The target was the minor tail protein, with this sequence: MTQQYRITLKMADGFVNEEVGEDLPQLIADTNALAKEHNGGVVHDSIDKIGSIIYSGDDGDYATGWADVTPVI

The starting design was an 82-residue minibinder: SPVYPTLSQEEYVALAKEVVAKKGRVEKYPPKEKKIAKIAVKTSEKIIKKAEKGEKLTEAQLEAYSKVLQFTLELIKAYEAQ

The predicted pose of the binder on its target:
């Protein structure tokens, strides 16, 4: 009955993280906080369409990371 | 998500050059799309500069950069098709 989601974070500095949960807004918030610790501010959030977030460094220079969301069966 | 296949560094350099070639057109895009495309241009310039120095991108860098570049080229294609 409760949909589970997997969010996978990959940062250009080599940091990776994976979490699973049913609270997608919370999963996204936690992942964005981790990305921020690794030079990643949210630039583009397309979770509803393609399940992805783009991160960029301070001053919006270049891409620093990417997160993907997939539903768990 | 496998929407954007993984490419070799040489293939990403070619894409990066294509993105940089569109730099002037990017300035005319709507605000959201322009922000993404400008980040892709800066990312592309970084890729090209590393390749010119003979430096290799790490697997993590290739993965992170490729999705932004490929997303941006699809965006450019959509706007140029009118």
């Amino acid at each position: 009955m409760t949909q589970q989601y997997r969010i996978t974070l990959k940062m250009a500095d080599g940091f990776v993280n994976e979490e699973v949960g049913e609270d997608l807004p919370q999963l996204i918030a936690d992942t964005n906080a981790l990305a921020k610790e690794h030079n990643g501010g949210v630039v583009h959030d397309s979770i509803d369409k393609i399940g992805s977030i783009i991160y960029s460094g301070d001053d919006g220079d270049y891409a620093t990371g990417w997160a993907d969301v997939t539903p768990v069966i | 998500s496998p929407v954007y296949p993984t490419l070799s560094q040489e293939e990403y350099v070619a894409l990066a050059k294509e993105v940089v070639a569109k730099k002037g057109r990017v300035e005319k895009y709507p605000p959201k799309e322009k922000k993404i495309a400008k980040i892709a241009v800066k990312t592309s310039e970084k890729i090209i500069k590393k390749a010119e120095k003979g430096e290799k991108l790490t697997e993590a860098q290739l993965e992170a950069y490729s999705k932004v570049l490929q997303f941006t080229l699809e965006l450019i294609k959509a706007y140029e098709a009118q």

All structures and outcomes here were computed, so the rankings reflect predicted interface quality and not measured affinity.

The first variant carried T43L. In helix 2 of the binder, T43 had formed a hydrogen bond to the backbone of target A63. The variant ranked lower than the start, which remained the working design. It could not be placed on the target with confidence. Leucine has no hydroxyl group, so the loss of that hydrogen bond was a plausible cause.

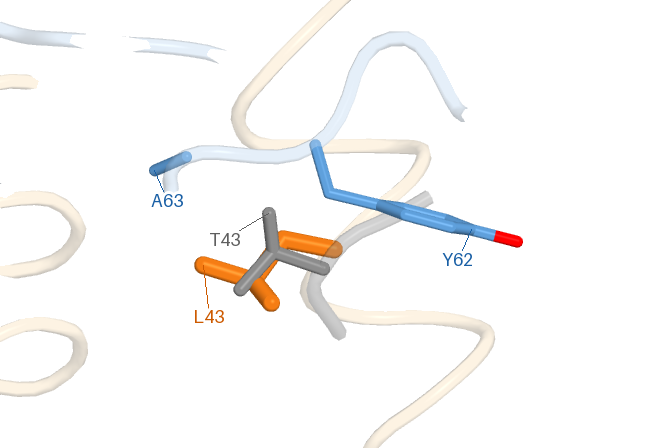
T43L is shown beside target Y62 and A63, with the old side chain in gray, the new one in orange and target residues in blue. Only one of the repeated predictions is pictured each time, with dashes for its possible hydrogen bonds; only those that persist from model to model count as bonds in the text.

One turn earlier in helix 2, I39D replaced an isoleucine that lay against target V43, S56, Y62 and A63. This edit was predicted to weaken binding greatly, and no reliable bound arrangement emerged. Aspartate probably offered too little nonpolar surface for this patch, and burying its charge would have meant stripping away water at a high cost.

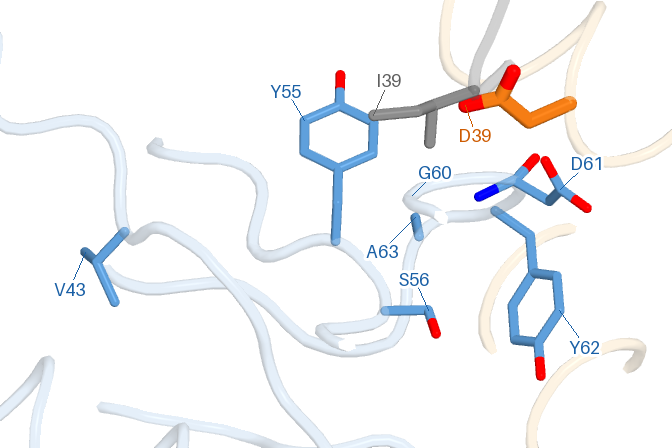
I39D is shown among target residues including V43, S56, Y62 and A63.

E63K reversed a charge in helix 3, where the binder's glutamate had rested against target K10 and formed a salt bridge with it. The result was far inferior by the score. Its placement was uncertain, but repulsion between the new lysine and target K10 was a likely explanation.

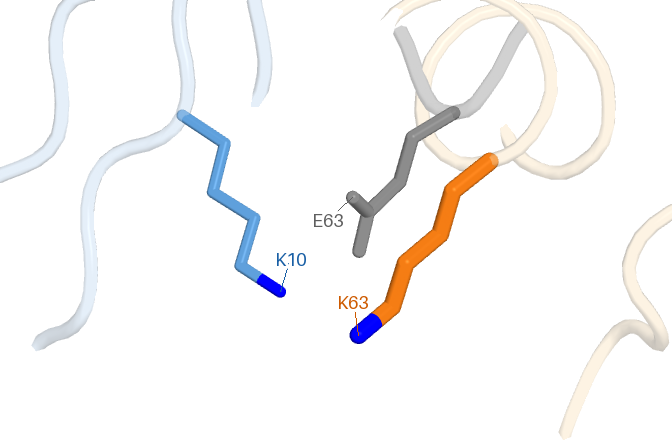
E63K is shown near target K10, with the variant laid onto the working design's pose.

The edit V19I added a methyl group to a helix 1 residue that had no consistent contact with the target. The ranking was essentially unchanged, and the edit was not kept. Isoleucine stayed out of the interface too, which probably explained why it mattered so little.

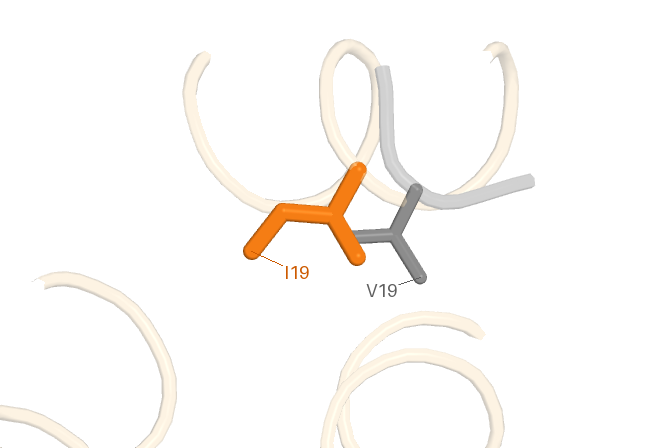
V19I is shown with no target residue close enough to draw.

With A60L, a larger side chain replaced the helix 3 alanine that touched target A12. This variant was expected to be a weaker binder. The modelling did not settle on a bound position, and the binder may have approached this target loop too closely to leave room for leucine.

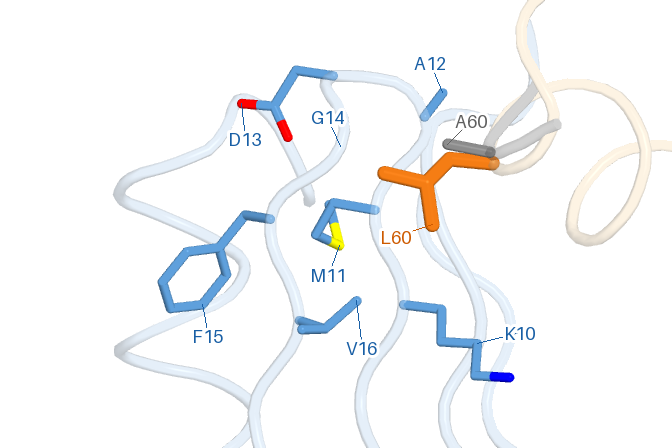
A60L is laid onto the working design's pose beside target residues K10 through V16.

T43A shortened the binder threonine that bonded to the backbone of target A63. It ranked below the working design. The alanine touched target Y62, while binder Y65 gained contact with target A12 and binder F71 with target I54. That packing apparently could not replace the hydrogen bond. Since both a larger and a smaller side chain had fallen short, the missing hydroxyl seemed more important than size.

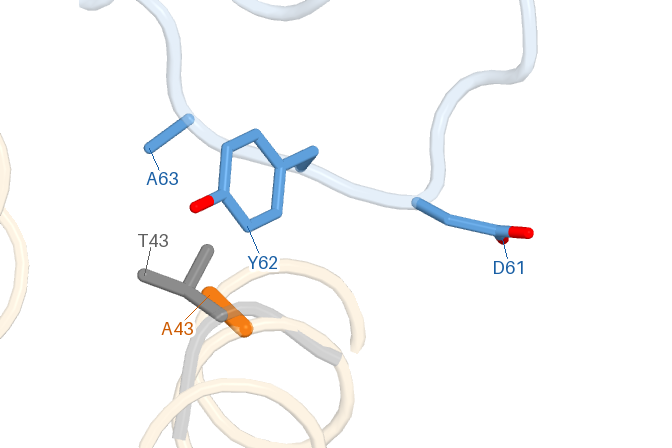
T43A is shown with target D61, Y62 and A63.

In helix 2, I36T put a smaller, more polar residue in place of an isoleucine that leaned on target H44. Binding was predicted to weaken. No dependable model of the complex resulted, though threonine would presumably have covered less of the histidine ring.

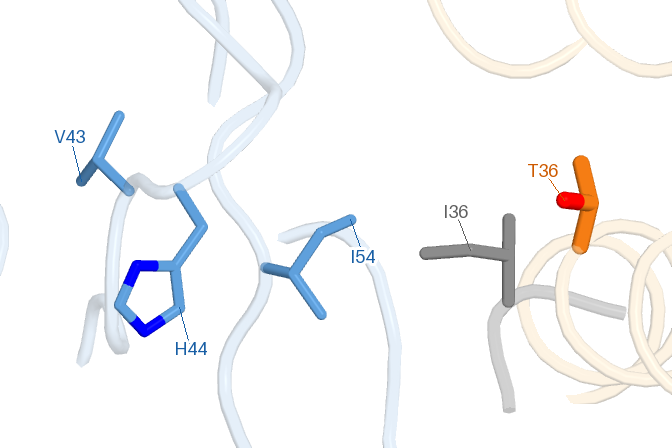
I36T is shown with target V43, H44 and I54.

F71S removed an aromatic ring from helix 3, where it had met target H44 and I50. The variant was expected to be a much weaker binder, and its position on the target was unresolved. A small, polar serine probably could not fill the space or shield the surface that phenylalanine had covered.

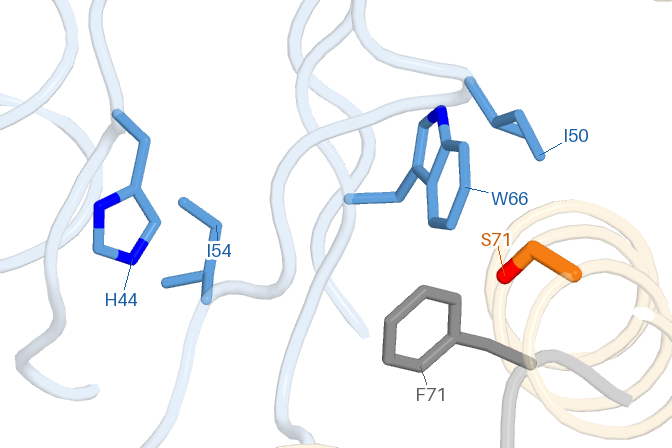
F71S is shown with target H44, I50, I54 and W66.

K46R/Y65F combined two conservative edits. Binder K46 in helix 2 had touched target Y62, and binder Y65 in helix 3 had touched target A63. The pair was about level by the score, so the start remained the working design. Arginine kept the contact with target Y62, the new phenylalanine lay against target A12, and binder F71 exchanged target I50 for I54. Similar side chains seemed to provide similar packing.

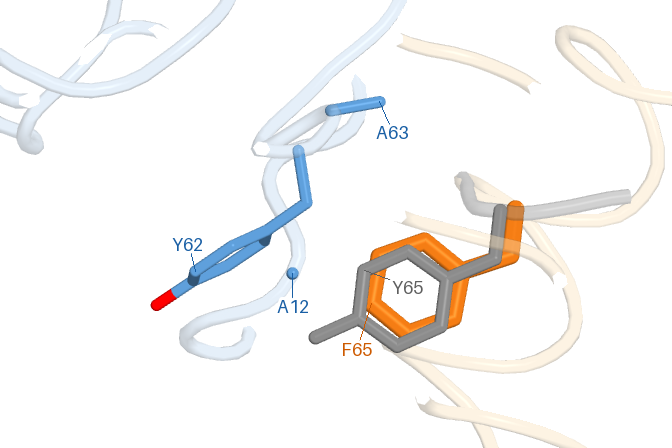
Y65F is shown with target A12, Y62 and A63.

Y4F/A64V changed a loop and helix 3 together. Binder Y4 had only grazed target I50 and W66, while binder A64 had touched target A12. The pair was predicted to strengthen binding greatly, and this variant became the working design. Binder F4 now rested on target W66, and binder V64 reached target K10, M11 and G65. Elsewhere, binder K35 and I39 gained target H44 and binder L75 gained target I47, while binder Y65 left target A63 and binder F71 left target I50. Valine may have filled space that alanine left open, and phenylalanine may have fitted better against the tryptophan, but this variant could not separate their effects.

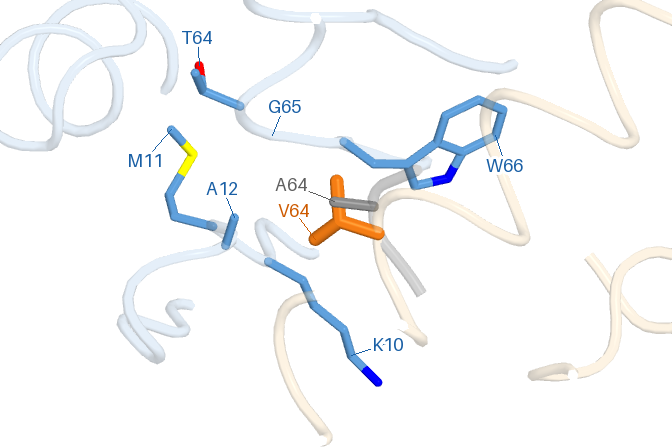
A64V is shown with target residues including K10, M11, A12 and G65.

On this new background, Y65Q replaced a binder tyrosine that now lay against target A12. Predicted binding hardly changed, and the edit was not carried forward. Glutamine formed a hydrogen bond to the backbone of target A63, but binder K35 and I39 lost target H44, and binder E33 lost target I47. The gain and the losses may have cancelled.

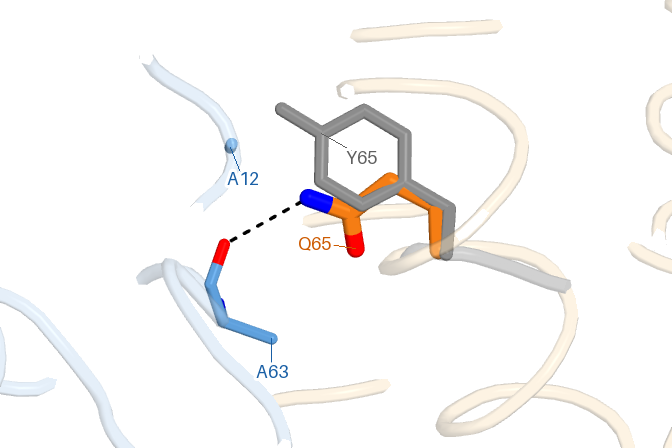
Y65Q is shown with target A12 and A63.

A60K introduced a long, charged side chain where the binder's alanine met target A12. The variant ranked far lower and had no trustworthy bound structure. Taken with the leucine result, this suggested a tight space, with lysine perhaps adding the cost of a partly buried charge.

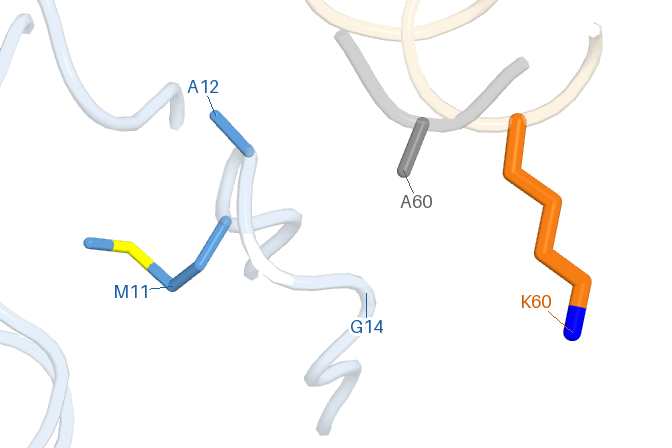
A60K is laid onto the working design's pose near target M11, A12 and G14.

E63A/Y65A trimmed two helix 3 side chains, the glutamate paired with target K10 and the tyrosine touching target A12. The variant ranked about the same and was not kept. Neither alanine held a steady contact, although binder V64 gained target A63 and T64. The salt bridge thus appeared dispensable in this setting, which supported repulsion as the reason for the earlier E63K result.

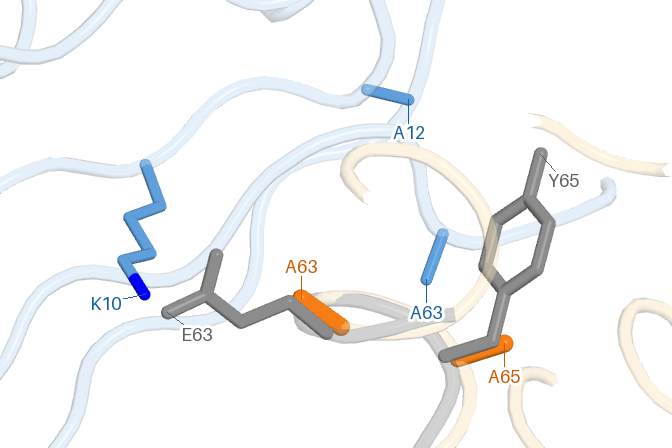
E63A/Y65A is shown with target K10, A12 and A63.

T43V exchanged a hydroxyl for a methyl group on the binder threonine, which in the working design touched target Y62 and bonded to the backbone of target A63. The edit was predicted to weaken binding. Valine contacted both residues but could not make the hydrogen bond. Other contacts shifted too, including a new salt bridge from binder E33 to target K49 and the loss of packing on target I47. Because valine nearly matches threonine in shape, this was the clearest sign that the hydroxyl mattered.

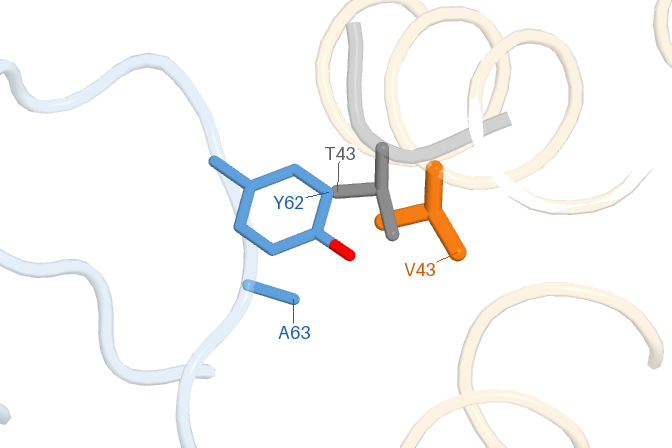
T43V is shown with target Y62 and A63.

K46M removed the charge from a helix 2 lysine that both lay against target Y62 and formed a hydrogen bond with it. The variant was expected to bind about equally well, and the working design stood. Methionine preserved the packing without the bond, suggesting that a long side chain was sufficient here, whether lysine, arginine or methionine.

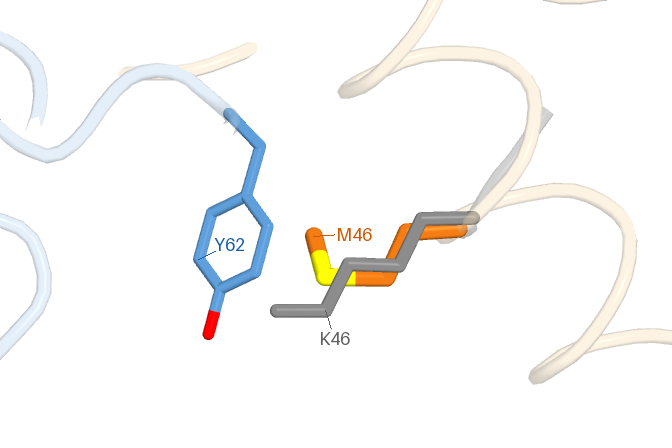
K46M is shown beside target Y62.

S1N/V64A altered the binder's first residue, which had no regular target contact, and restored alanine where valine had met target K10, M11 and G65. By the score, this variant was far inferior. Asparagine made no steady contact either, and the alanine reached only target A12. Binder T43 also lost its packing on target Y62, as did binder L75 on target I47. The missing valine was the likelier cause, although the edits were not tested separately.

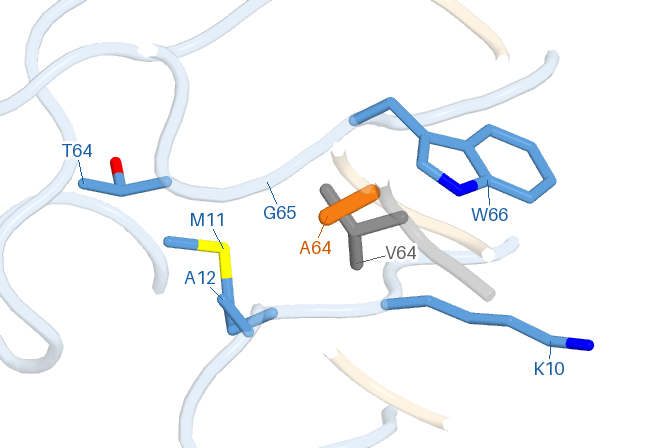
V64A is shown with target residues including K10, M11, A12 and G65.

V64E/F71I changed two nonpolar residues of helix 3. The valine had contacted target K10, M11 and G65, and the phenylalanine target S46, D48 and W66. A much weaker binder was expected, and no convincing bound position was found. Burying glutamate may have been costly even near a lysine, and isoleucine lacked the ring's reach, so either edit or both could have been responsible.

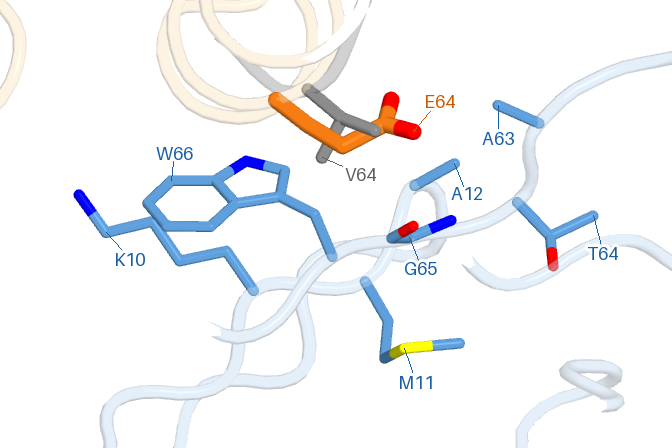
V64E is shown with target residues including K10, M11, G65 and W66.

Y12L replaced a helix 1 tyrosine that made no lasting contact with the target. The variant ranked higher and became the working design. Leucine also stayed off the interface, while binder F71 gained target I54 and binder K67 lost its salt bridge to target D68. These contacts did not explain the improvement, though a change in packing between the binder's helices was possible.

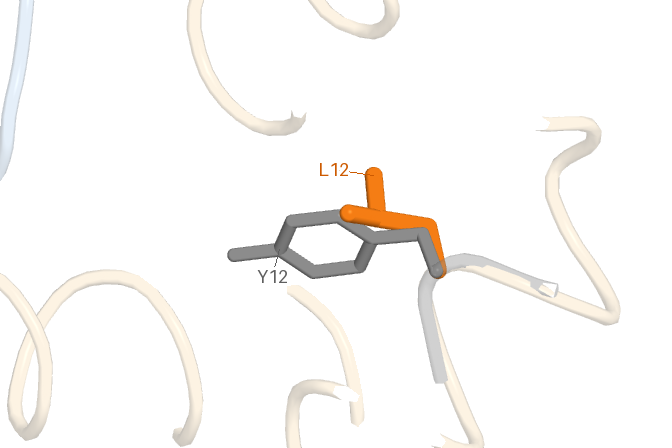
Y12L is shown with no target residue near enough to draw.

F4H placed a smaller, more polar ring in the binder loop where phenylalanine rested on target W66. Weaker binding was predicted, and the edit was not kept. Histidine only brushed the tryptophan, and binder I39 lost contact with target G60. As tyrosine had also made only glancing contact here, a fully nonpolar ring seemed the better fit.

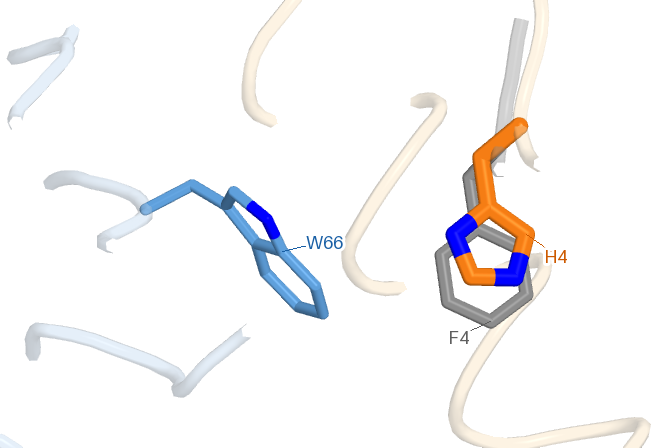
F4H is shown beside target W66.

The best design overall carried Y4F/Y12L/A64V and ranked far above the start, with a confidently predicted interface. Its sequence was: SPVFPTLSQEELVALAKEVVAKKGRVEKYPPKEKKIAKIAVKTSEKIIKKAEKGEKLTEAQLEVYSKVLQFTLELIKAYEAQ

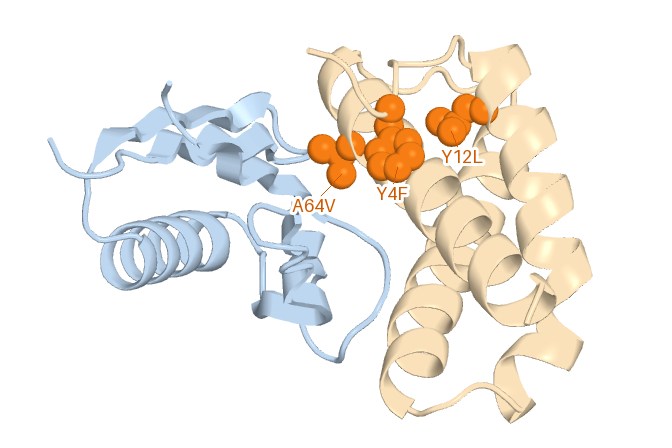
The whole final complex is shown with the target in pale blue, the binder in pale orange and the side chains that differ from the start as orange spheres.

The predictions favored a largely nonpolar interface carried by binder helices 2 and 3. On helix 2, they favored isoleucine at position 36 against target H44, and at position 39 against target V43, S56 and the loop from G60 to A63. Binder position 43 did best as threonine, whose hydroxyl could bond to the backbone of target A63. On helix 3, the preferred pattern was a small alanine at 60 beside target A12, a valine at 64 against target K10, M11, A12 and G65, and a phenylalanine at 71 spanning target H44, S46, I54 and W66. The evidence for that valine came only from paired edits. Binder F4 added a nonpolar ring against target W66, and binder L12 was favored without any steady target contact.

Binder positions 46 and 65 tolerated several side chains, while binder K35, K42, K67 and V68 contacted the target but were never varied. The predictions disfavored bulk at binder position 60, a positive charge at 63 facing target K10, loss of the hydroxyl at 43, and smaller polar or charged replacements for the nonpolar side chains at 4, 36, 39 and 71.